Mutations in an antibody Fv against a DUF5348 domain

The antibody Fv covered a largely hydrophobic surface of the DUF5348 domain-containing protein from Effusibacillus lacus, made up of strands, an acidic loop residue and both ends of the chain. All structures and binding effects here came from modelling, and none is an experimental finding.

Target sequence: MVNELRYRPSAKRWHAYRNGLYECPLHCGNLLAIQIGDGYFPCRLELDADWYVEIGETKLRLHPKTVYRAMLLF

Starting Fv: VH: QVQLVQSGAELKKPGSSVKVSCKASGYTFTDYEMNWVKQAPGQGLEWIGRINPKTGKTHYNQDFKDKATLTVDKSTNTAYMELSSLRSEDTAVYYCARQDPVLLDDWGQGTLVTVSS VL: DIQMTQSPSTLSASVGDRVTITCKASENINGVLSWYQQKPGKAPKLLIYGASKLQTGVPSRFSGSGSGTDFTLTISSLQPDDFATYYCGQISGFRATFGQGTKVEVK

The predicted pose of the binder on its target:
């Protein structure tokens, strides 16, 4: 089950959609499996100065204009 | 209803090859990656690899990189696994399984491949 | 590669027993863990995904918990239909791995 993650500037927060329909906001600490290339990677969504995901020991900053695909694990 | 229907049992001699099919129905074939899993007699599950039916791109367990070849036929919604240079250790039930991002939610019934002299 | 270690390998139980099976990952998998049930001569069946979420049609006596590296599958009151082999599994990045399996058999 895959969601589209979109950044909502008015909320300063990522939101999850499925088939274009809004489902829920995302929060710090939320567990996801985010698609990078052709693989899905378990990660935790975090906010410091910018939103990022922590994949293992790596921090990957999320680009606000990019739509990400992910499975929600929360 | 999602269904994965695999080809029938195979009895093969060492050194030959076999091609197992997995016909998918009940969903959009190109939207889900297809995985293959080995289960030797009395043993657990061992992941072989997966294929993206949309792109044909594959990922293999290193132990199977020179053994298995994964392909798809989008026109028939069928995934294939070919095993080459068969040996007795290749005797197993082989499953296809649909991937929904990080889980295998539907499995084929399995195909017994027996390799004996 | 992420290795998955299940315990016990075999478990003898009676109908009505509470059954607990454990799975340990060699590194943090952030709760991306599934549990599968397999009966003899049958394909594995997905029971639980995301460590704790029940797949559609799975009875509520099945539950999963855990995070990080340590995960459990619990059957609150074992039924005759639950005698089977159980596998934990994870799909991460470009690979998938399974635990060795736990056979739950009649005491």
């Amino acid at each position: 089950m895959v969601n589209e993650l979109r950044y909502r500037p008015s909320a300063k927060r990522w939101h999850a959609y499925r088939n274009g329909l809004y489902e829920c906001p995302l929060h710090c600490g939320n567990l996801l499996a985010i698609q990078i290339g052709d693989g899905y990677f378990p990660c935790r969504l975090e906010l410091d100065a910018d939103w990022y995901v922590e994949i293992g020991e790596t921090k990957l900053r999320l680009h606000p204009k990019t739509v990400y695909r992910a499975m929600l694990l929360f | 209803q999602v269904q994965l229907v695999q080809s029938g049992a195979e009895l093969k001699k060492p050194g030959s090859s076999v091609k197992v099919s997995c016909k998918a129905s009940g969903y959009t074939f190109t939207d889900y990656e297809m995985n293959w899993v080995k289960q030797a007699p009395g043993q657990g599950l061992e992941w072989i690899g997966r294929i993206n039916p949309k792109t044909g791109k594959t990922h293999y367990n290193q132990d199977f990189k020179d053994k298995a070849t994964l392909t798809v036929d989008k026109s028939t919604n069928t995934a294939y696994m070919e095993l080459s240079s068969l040996r007795s250790e290749d005797t197993a039930v082989y499953y296809c399984a649909r991937q929904d991002p990080v889980l295998l939610d539907d499995w084929g019934q399995g195909t017994l491949v027996t390799v004996s002299s | 590669d992420i290795q998955m270690t299940q315990s016990p390998s075999t478990l003898s139980a009676s109908v009505g027993d509470r059954v607990t099976i454990t799975c340990k990952a060699s590194e943090n998998i952030n709760g991306v863990l599934s549990w599968y049930q397999q009966k003899p001569g049958k394909a594995p069946k997905l029971l639980i995904y995301g460590a704790s979420k029940l797949q559609t049609g799975v009875p509520s006596r099945f539950s999963g918990s855990g995070s990080g590296t340590d995960f459990t599958l619990t059957i609150s009151s074992l039924q005759p239909d639950d005698f089977a082999t159980y596998y934990c599994g994870q799909i991460s990045g470009f690979r998938a791995t399974f635990g060795q399996g736990t056979k739950v058999e009649v005491k």

Residues are numbered sequentially along each chain, without an antibody numbering scheme. Binder residues are labelled heavy-chain or light-chain; all others belong to the target. Each mutant was built on and compared with the template, the best design up to that point.

Mutant 1. Heavy-chain Asp100, in CDR-H3, was changed to Gly. The aspartate had packed against target Met1 and hydrogen-bonded to its backbone. With this mutation introduced, the predicted verdict for binding was impairment. The Fv could no longer be placed reliably on the target. Losing the side chain altogether may have left the loop too flexible.

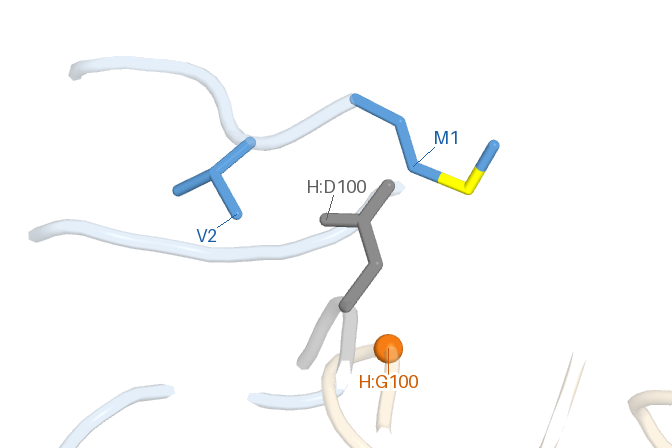
Heavy-chain Asp100 to Gly beside target Met1 and Val2, with the old side chain in gray, the new residue in orange and target residues in blue. Here and below, any dashes link polar atoms that lie close in one sampled model; the text counts only contacts that most of the models share.

Mutant 2. Light-chain Lys53, in CDR-L2, was changed to Pro. The lysine had hydrogen-bonded to the backbone of target Leu72 and Phe74 and rested against Leu73 and Phe74. The mutation was a predicted loss for binding, and no dependable binding position emerged. Proline restricts the backbone and lacks an amide hydrogen, so it may have distorted this short loop.

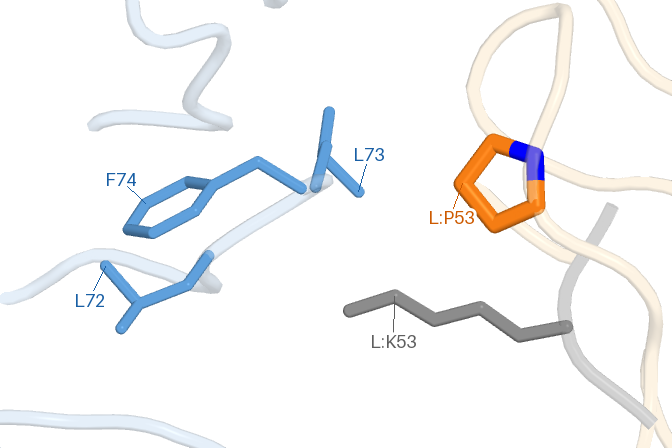
Light-chain Lys53 to Pro, with target Leu72, Leu73 and Phe74.

Mutant 3. Heavy-chain Arg50, in CDR-H2, was changed to Ile. The arginine had only grazed target Asp38. As far as binding the target went, the mutation was predicted to be detrimental. The placement of the Fv became uncertain, which so faint an original contact does not explain.

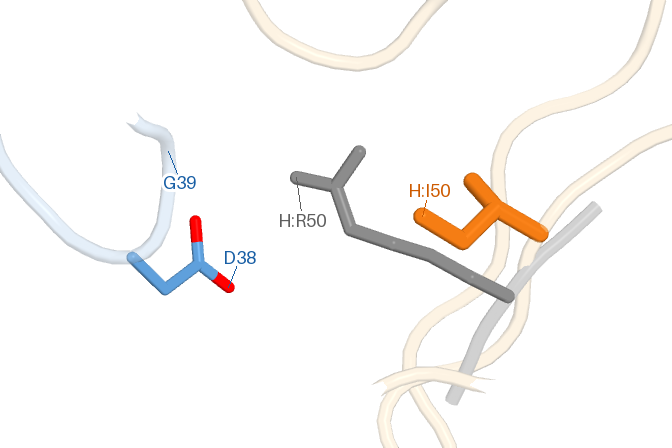
Heavy-chain Arg50 to Ile, with target Asp38 and Gly39.

Mutant 4. Heavy-chain Asp100 to Leu was combined with light-chain Ile29 to Val, Asn30 to Met and Lys53 to Gln. The old heavy-chain residue had held Met1; in the light chain, Ile29 had brushed Pro42, Asn30 had packed on it, and Lys53 had held the target's C-terminus. The predicted verdict on the set was essentially unchanged binding. Light-chain Met30 reached both Pro42 and Cys43, while Val29 stayed marginal and Gln53 made no lasting contact. Heavy-chain Leu100 only skimmed Met1. Added packing may have offset the lost hydrogen bonds, or those bonds may have mattered little.

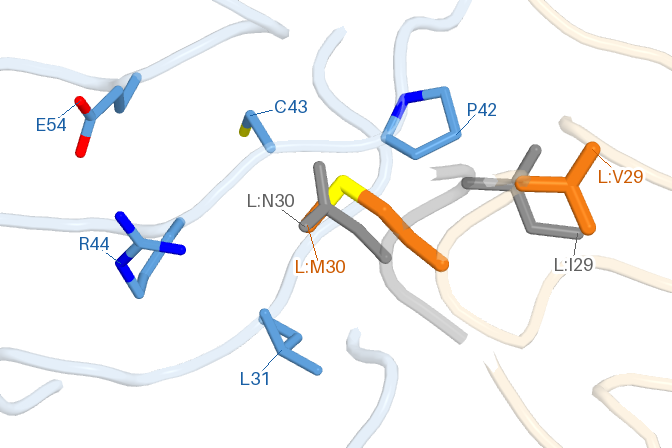
Light-chain Asn30 to Met and Ile29 to Val, with target Leu31, Pro42, Cys43, Arg44 and Glu54.

Mutant 5. Heavy-chain Asp100, the partner of target Met1, was changed to Glu. With glutamate introduced, the predicted verdict was little or no change in binding. The longer side chain kept the hydrogen bond but not the packing on Met1, and heavy-chain Leu103 picked up Met71. There appeared to be room for an extra methylene, but no benefit from it.

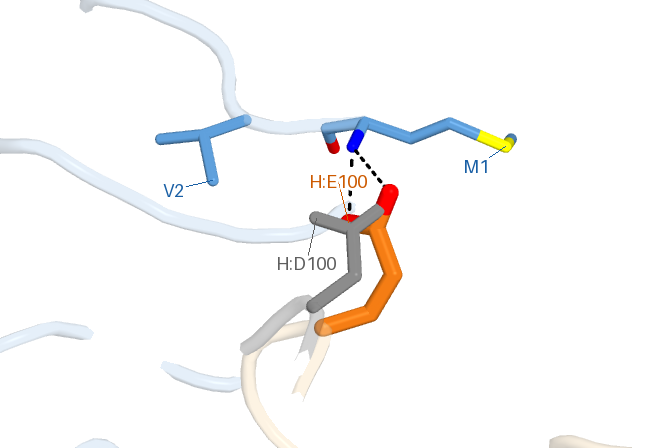
Heavy-chain Asp100 to Glu, with target Met1 and Val2.

Mutant 6. Heavy-chain Glu33 in CDR-H1 and light-chain Asn30 in CDR-L1 were both changed to Leu. The glutamate had lain at the fringe of Asp38, and the asparagine against Pro42. The pair was a predicted gain for binding and became the template. Light-chain Leu30 spread across Leu31, Pro42 and Cys43, a nonpolar patch that plausibly suits leucine better than an amide. Heavy-chain Leu33 still hardly touched Asp38, but removing a negative charge there may have eased repulsion. Elsewhere in the heavy chain, Asn52 gained a hydrogen bond and packing with Asp38, Lys57 lost its salt bridge to it, and Val102 met Tyr40. Neither mutation was tested alone.

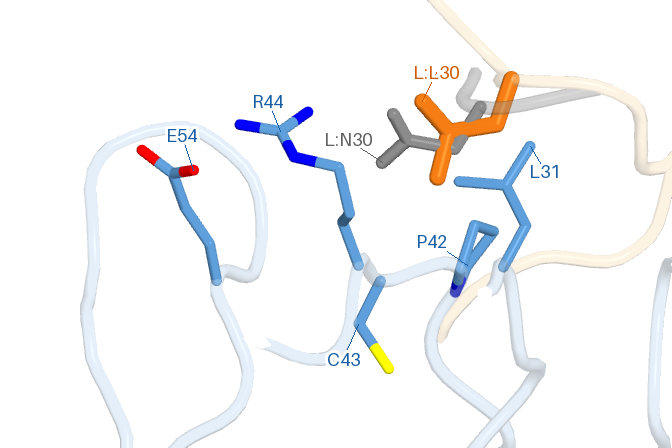
Light-chain Asn30 to Leu, with target Leu31, Pro42, Cys43, Arg44 and Glu54.

Mutant 7. Heavy-chain Arg50 and light-chain Leu30 were both changed to Val. In this template the arginine had hydrogen-bonded to the Asp38 backbone, and the leucine had covered Leu31, Pro42 and Cys43. For binding the target, the pair was predicted to be strongly detrimental. Heavy-chain Val50 made no stable contact, and light-chain Val30 fell short of Cys43. Shorter reach on the nonpolar patch may have contributed, as may a poor fit of valine in CDR-H2.

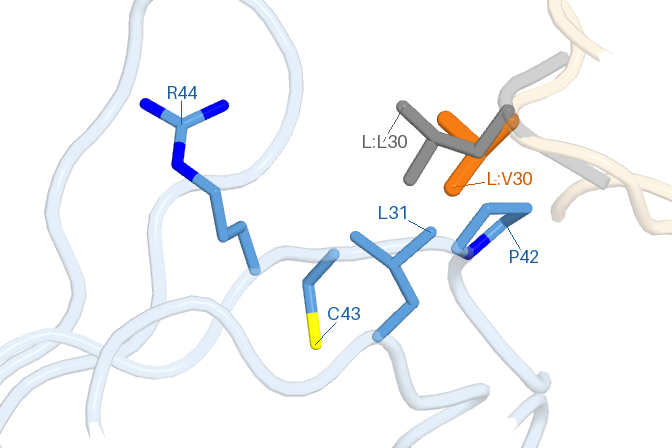
Light-chain Leu30 to Val, with target Leu31, Pro42, Cys43 and Arg44.

Mutant 8. Heavy-chain Val102 to Met was paired with light-chain Gly93 to Gln, in CDR-L3. The valine had packed on Tyr40, and the glycine had made a backbone-to-backbone hydrogen bond with that same strand residue. The predicted verdict was reduced binding. Heavy-chain Met102 touched Tyr40, Pro42 and Met71, and light-chain Gln93 touched Phe41, but the backbone bond disappeared. Heavy-chain Arg50 and Asn52 also let go of Asp38. The bulkier side chains probably shifted the Fv, gaining packing at the expense of hydrogen bonds.

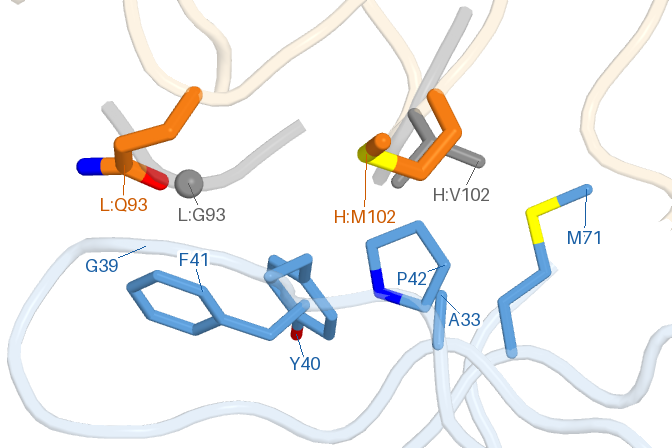
Heavy-chain Val102 to Met and light-chain Gly93 to Gln, with target Ala33, Gly39, Tyr40, Phe41, Pro42 and Met71.

Mutant 9. Heavy-chain Asp100 to Gly and Leu103 to Ser were combined with light-chain Tyr49 to Asp and Ser92 to Val. Both heavy-chain residues had contacted Met1; the tyrosine, a framework residue, had packed on Met1 and Met71, and the serine on Pro42. With these introduced, the predicted verdict for binding was impairment. Both heavy-chain positions lost contact, and light-chain Asp49 scarcely reached Met71. Light-chain Val92 stayed on Pro42, but packing on Leu31, Tyr40 and Leu73 was lost elsewhere. Small or charged residues likely covered the two methionines poorly, although the glycine had already scored worse alone.

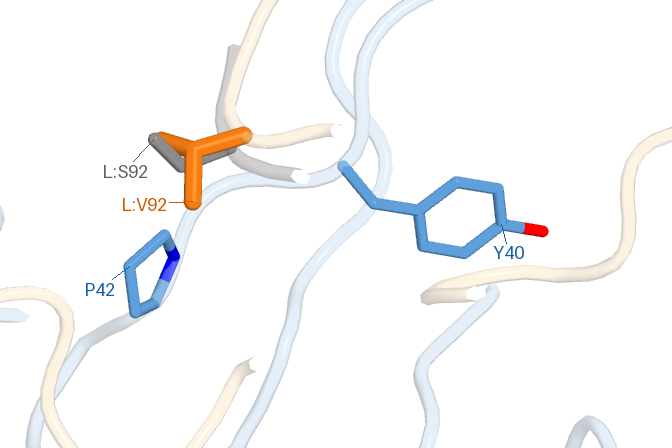
Light-chain Ser92 to Val, with target Tyr40 and Pro42.

Mutant 10. Heavy-chain Thr55 to Pro, His59 to Asn and Asp100 to Leu were combined with light-chain Gly93 to Lys. The first two had lightly touched Asp38, while the aspartate and glycine had bonded to the backbones of Met1 and Tyr40, respectively. The set was a large predicted loss for binding, and the model settled on no convincing complex. The leucine had been tolerated in mutant 4, which cast suspicion on the CDR-H2 mutations or the lysine without isolating any of them.

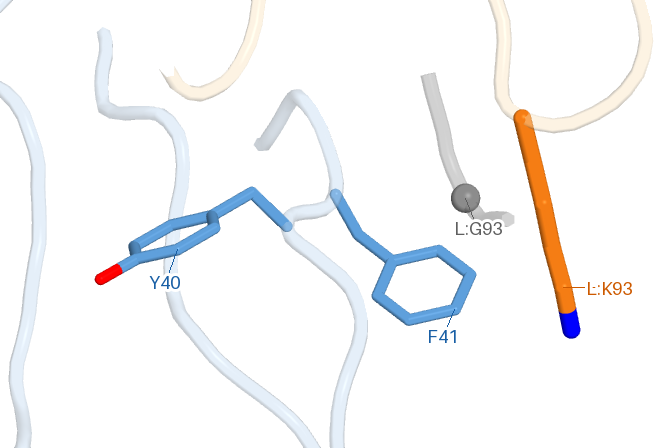
Light-chain Gly93 to Lys, with target Tyr40 and Phe41.

Mutant 11. Heavy-chain Arg50 to Pro was combined with light-chain Tyr49 to Trp, Ser92 to Arg and Ala96 to Thr. The arginine had bonded to the Asp38 backbone, the tyrosine had covered Met1 and Met71, the serine had touched Pro42, and the alanine had made no consistent contact. As far as binding went, the set was predicted to be beneficial, and all four mutations entered the template. Light-chain Trp49 covered both methionines, Arg92 packed on Pro42, and Thr96 stayed off the target. Heavy-chain Pro50 made no steady contact, but Leu33 now packed on Asp38 and His59 hydrogen-bonded to it. Some packing on Tyr40, Phe41 and Leu73 was lost. The broader indole ring may have suited the methionines, though credit could not be assigned. The original arginine was evidently dispensable in this combination.

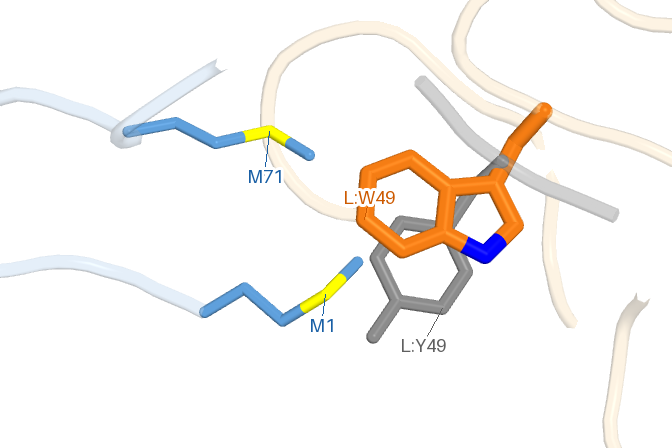
Light-chain Tyr49 to Trp, with target Met1 and Met71.

Mutant 12. Heavy-chain Asp100, which had packed on Met1 and bonded to its backbone, was changed to Asn. The predicted verdict was roughly unchanged binding. Asparagine kept both interactions, suggesting that the negative charge was unnecessary.

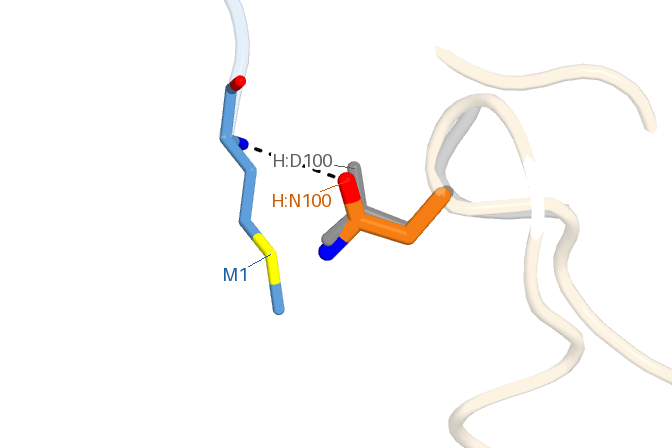
Heavy-chain Asp100 to Asn, with target Met1.

Mutant 13. Light-chain Ile29, in slight contact with Pro42, was changed to Phe. With phenylalanine introduced, the predicted verdict for binding was impairment. Its contact remained just as slight, and heavy-chain Leu103 gained Met71, so the interface offered no clear explanation. This position usually points inward to support CDR-L1, where a large ring may have fitted badly.

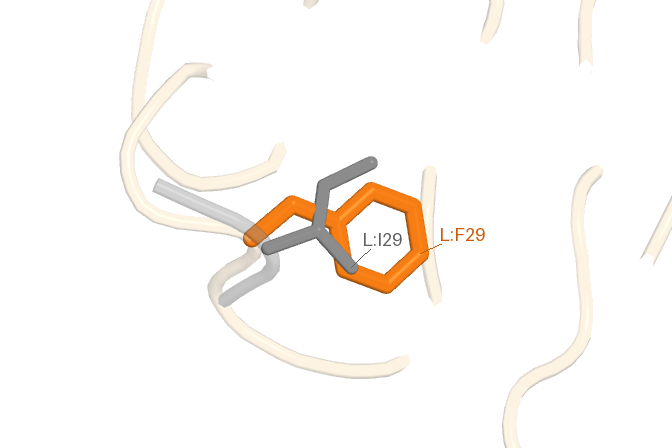
Light-chain Ile29 to Phe, with no target residue near enough to be drawn.

Mutant 14. Light-chain Phe94, in CDR-L3, was changed to Val. Its ring had lain against Asp38 and Gly39. The mutation was a predicted gain for binding and was carried into the template. Valine touched only Asp38, but heavy-chain His59 now packed on Asp38 and light-chain Arg92 reached Phe41. The smaller side chain probably let its neighbours settle closer to the target.

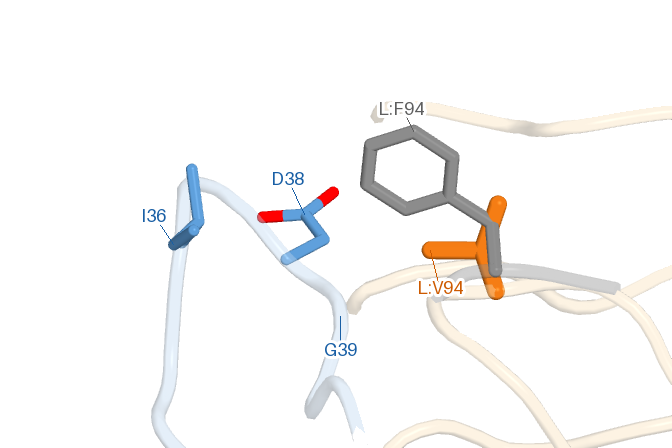
Light-chain Phe94 to Val, with target Ile36, Asp38 and Gly39.

Mutant 15. Heavy-chain Leu33 to His and Pro101 to Gly were combined with light-chain Arg92 to Leu and Gly93 to Arg. The leucine had packed on Asp38, the proline on Val2, Tyr40 and Met71, and the arginine on Phe41 and Pro42; the glycine had bonded to Tyr40. For binding the target, the set was predicted to be highly detrimental. Heavy-chain His33 gained a hydrogen bond to Asp38, but Gly101 only grazed the proline's former partners. Light-chain Leu92 kept just Pro42, while Arg93 touched Phe41 and preserved the backbone bond. Losing the proline's packing and rigidity was a likely, though unisolated, cause.

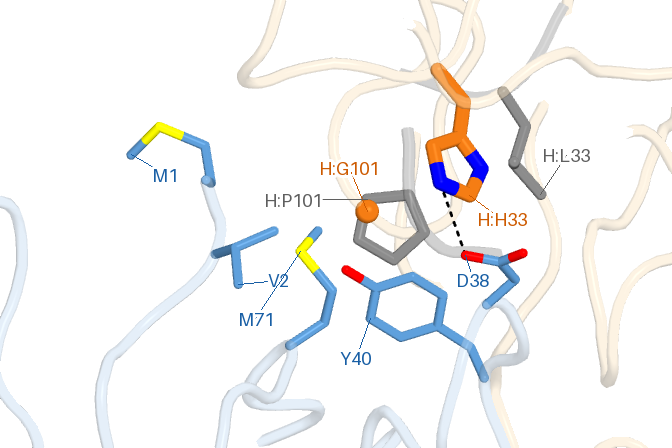
Heavy-chain Pro101 to Gly and Leu33 to His, with target Met1, Val2, Asp38, Tyr40 and Met71.

Mutant 16. Light-chain Gly93 to Trp was paired with light-chain Val94 to Arg. The glycine had bonded to the Tyr40 backbone, and the valine had packed on Asp38. The predicted verdict was greatly reduced binding, with no trustworthy placement of the Fv. Although arginine could in principle pair with Asp38, two bulky residues probably crowded a loop that lay close against the target.

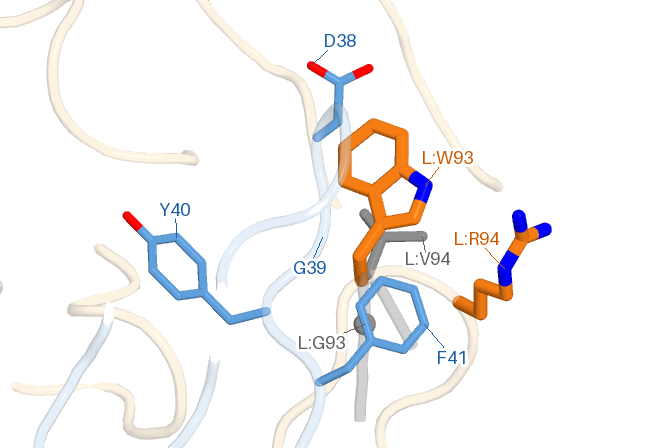
Light-chain Gly93 to Trp and Val94 to Arg, with target Asp38, Gly39, Tyr40 and Phe41.

Mutant 17. Heavy-chain Asn52 to Asp was paired with light-chain Arg92 to Lys. The asparagine had packed on and hydrogen-bonded to Asp38, and the arginine had covered Phe41 and Pro42. With both introduced, the predicted verdict for binding was impairment. Light-chain Lys92 kept both contacts, whereas heavy-chain Asp52 and Leu33 disengaged from Asp38, and Lys57 regained its salt bridge to it. Repulsion between the two aspartates was the likeliest reason.

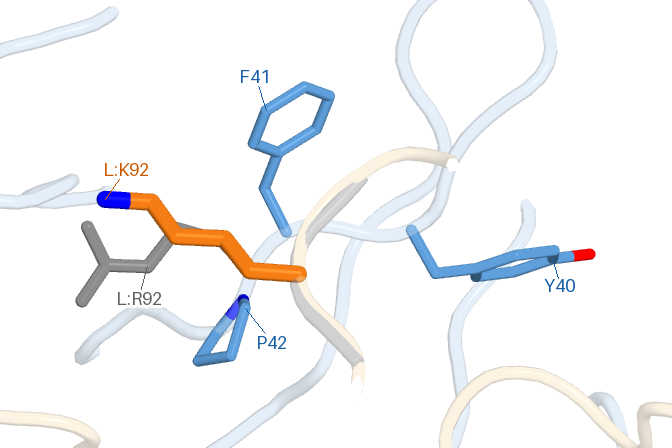
Light-chain Arg92 to Lys, with target Tyr40, Phe41 and Pro42.

The best design overall was mutant 14, which had a confidently modelled interface and was predicted to bind far better than the starting Fv. It carried heavy-chain Glu33 to Leu and Arg50 to Pro, and light-chain Asn30 to Leu, Tyr49 to Trp, Ser92 to Arg, Phe94 to Val and Ala96 to Thr.

Final Fv: VH: QVQLVQSGAELKKPGSSVKVSCKASGYTFTDYLMNWVKQAPGQGLEWIGPINPKTGKTHYNQDFKDKATLTVDKSTNTAYMELSSLRSEDTAVYYCARQDPVLLDDWGQGTLVTVSS VL: DIQMTQSPSTLSASVGDRVTITCKASENILGVLSWYQQKPGKAPKLLIWGASKLQTGVPSRFSGSGSGTDFTLTISSLQPDDFATYYCGQIRGVRTTFGQGTKVEVK

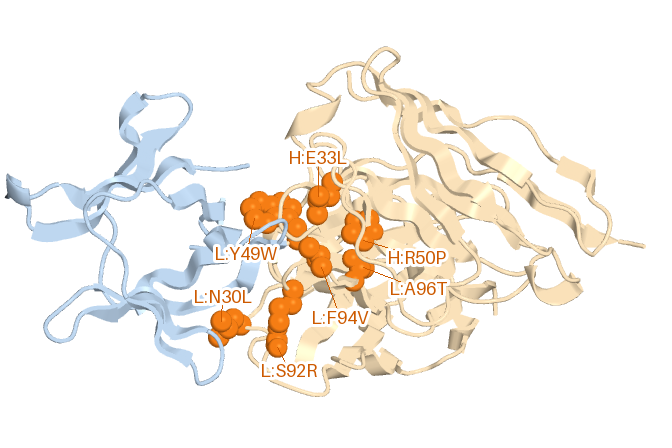
The final complex, with the target in pale blue, the binder in pale orange and side chains that differ from the start as orange spheres.

The predictions favored nonpolar cover for both ends of the target: heavy-chain Pro101 against Val2, Tyr40 and Met71, heavy-chain Val102 and Leu103 on the methionines, and a large aromatic at light-chain 49. Heavy-chain 100 accepted Asp, Glu or Asn as a partner for the Met1 backbone, and light-chain Lys53 bonded to the Phe74 backbone. Along the target strand, the favored arrangement was leucine at light-chain 30 over Pro42 and Cys43, a long side chain at light-chain 92 over Phe41 and Pro42, and light-chain Gly93 paired with the Tyr40 backbone. Asp38 was best served by hydrogen bonds from heavy-chain Asn52 and His59, with compact packing from heavy-chain Leu33 and light-chain Val94.

The predictions disfavored glycine at heavy-chain 100, proline at light-chain 53 and bulk at light-chain 29 or 94. On the weaker evidence of combined mutations, they also argued against acidic residues beside Asp38, removing heavy-chain Pro101, stripping cover from the methionines, and adding a large side chain at light-chain 93.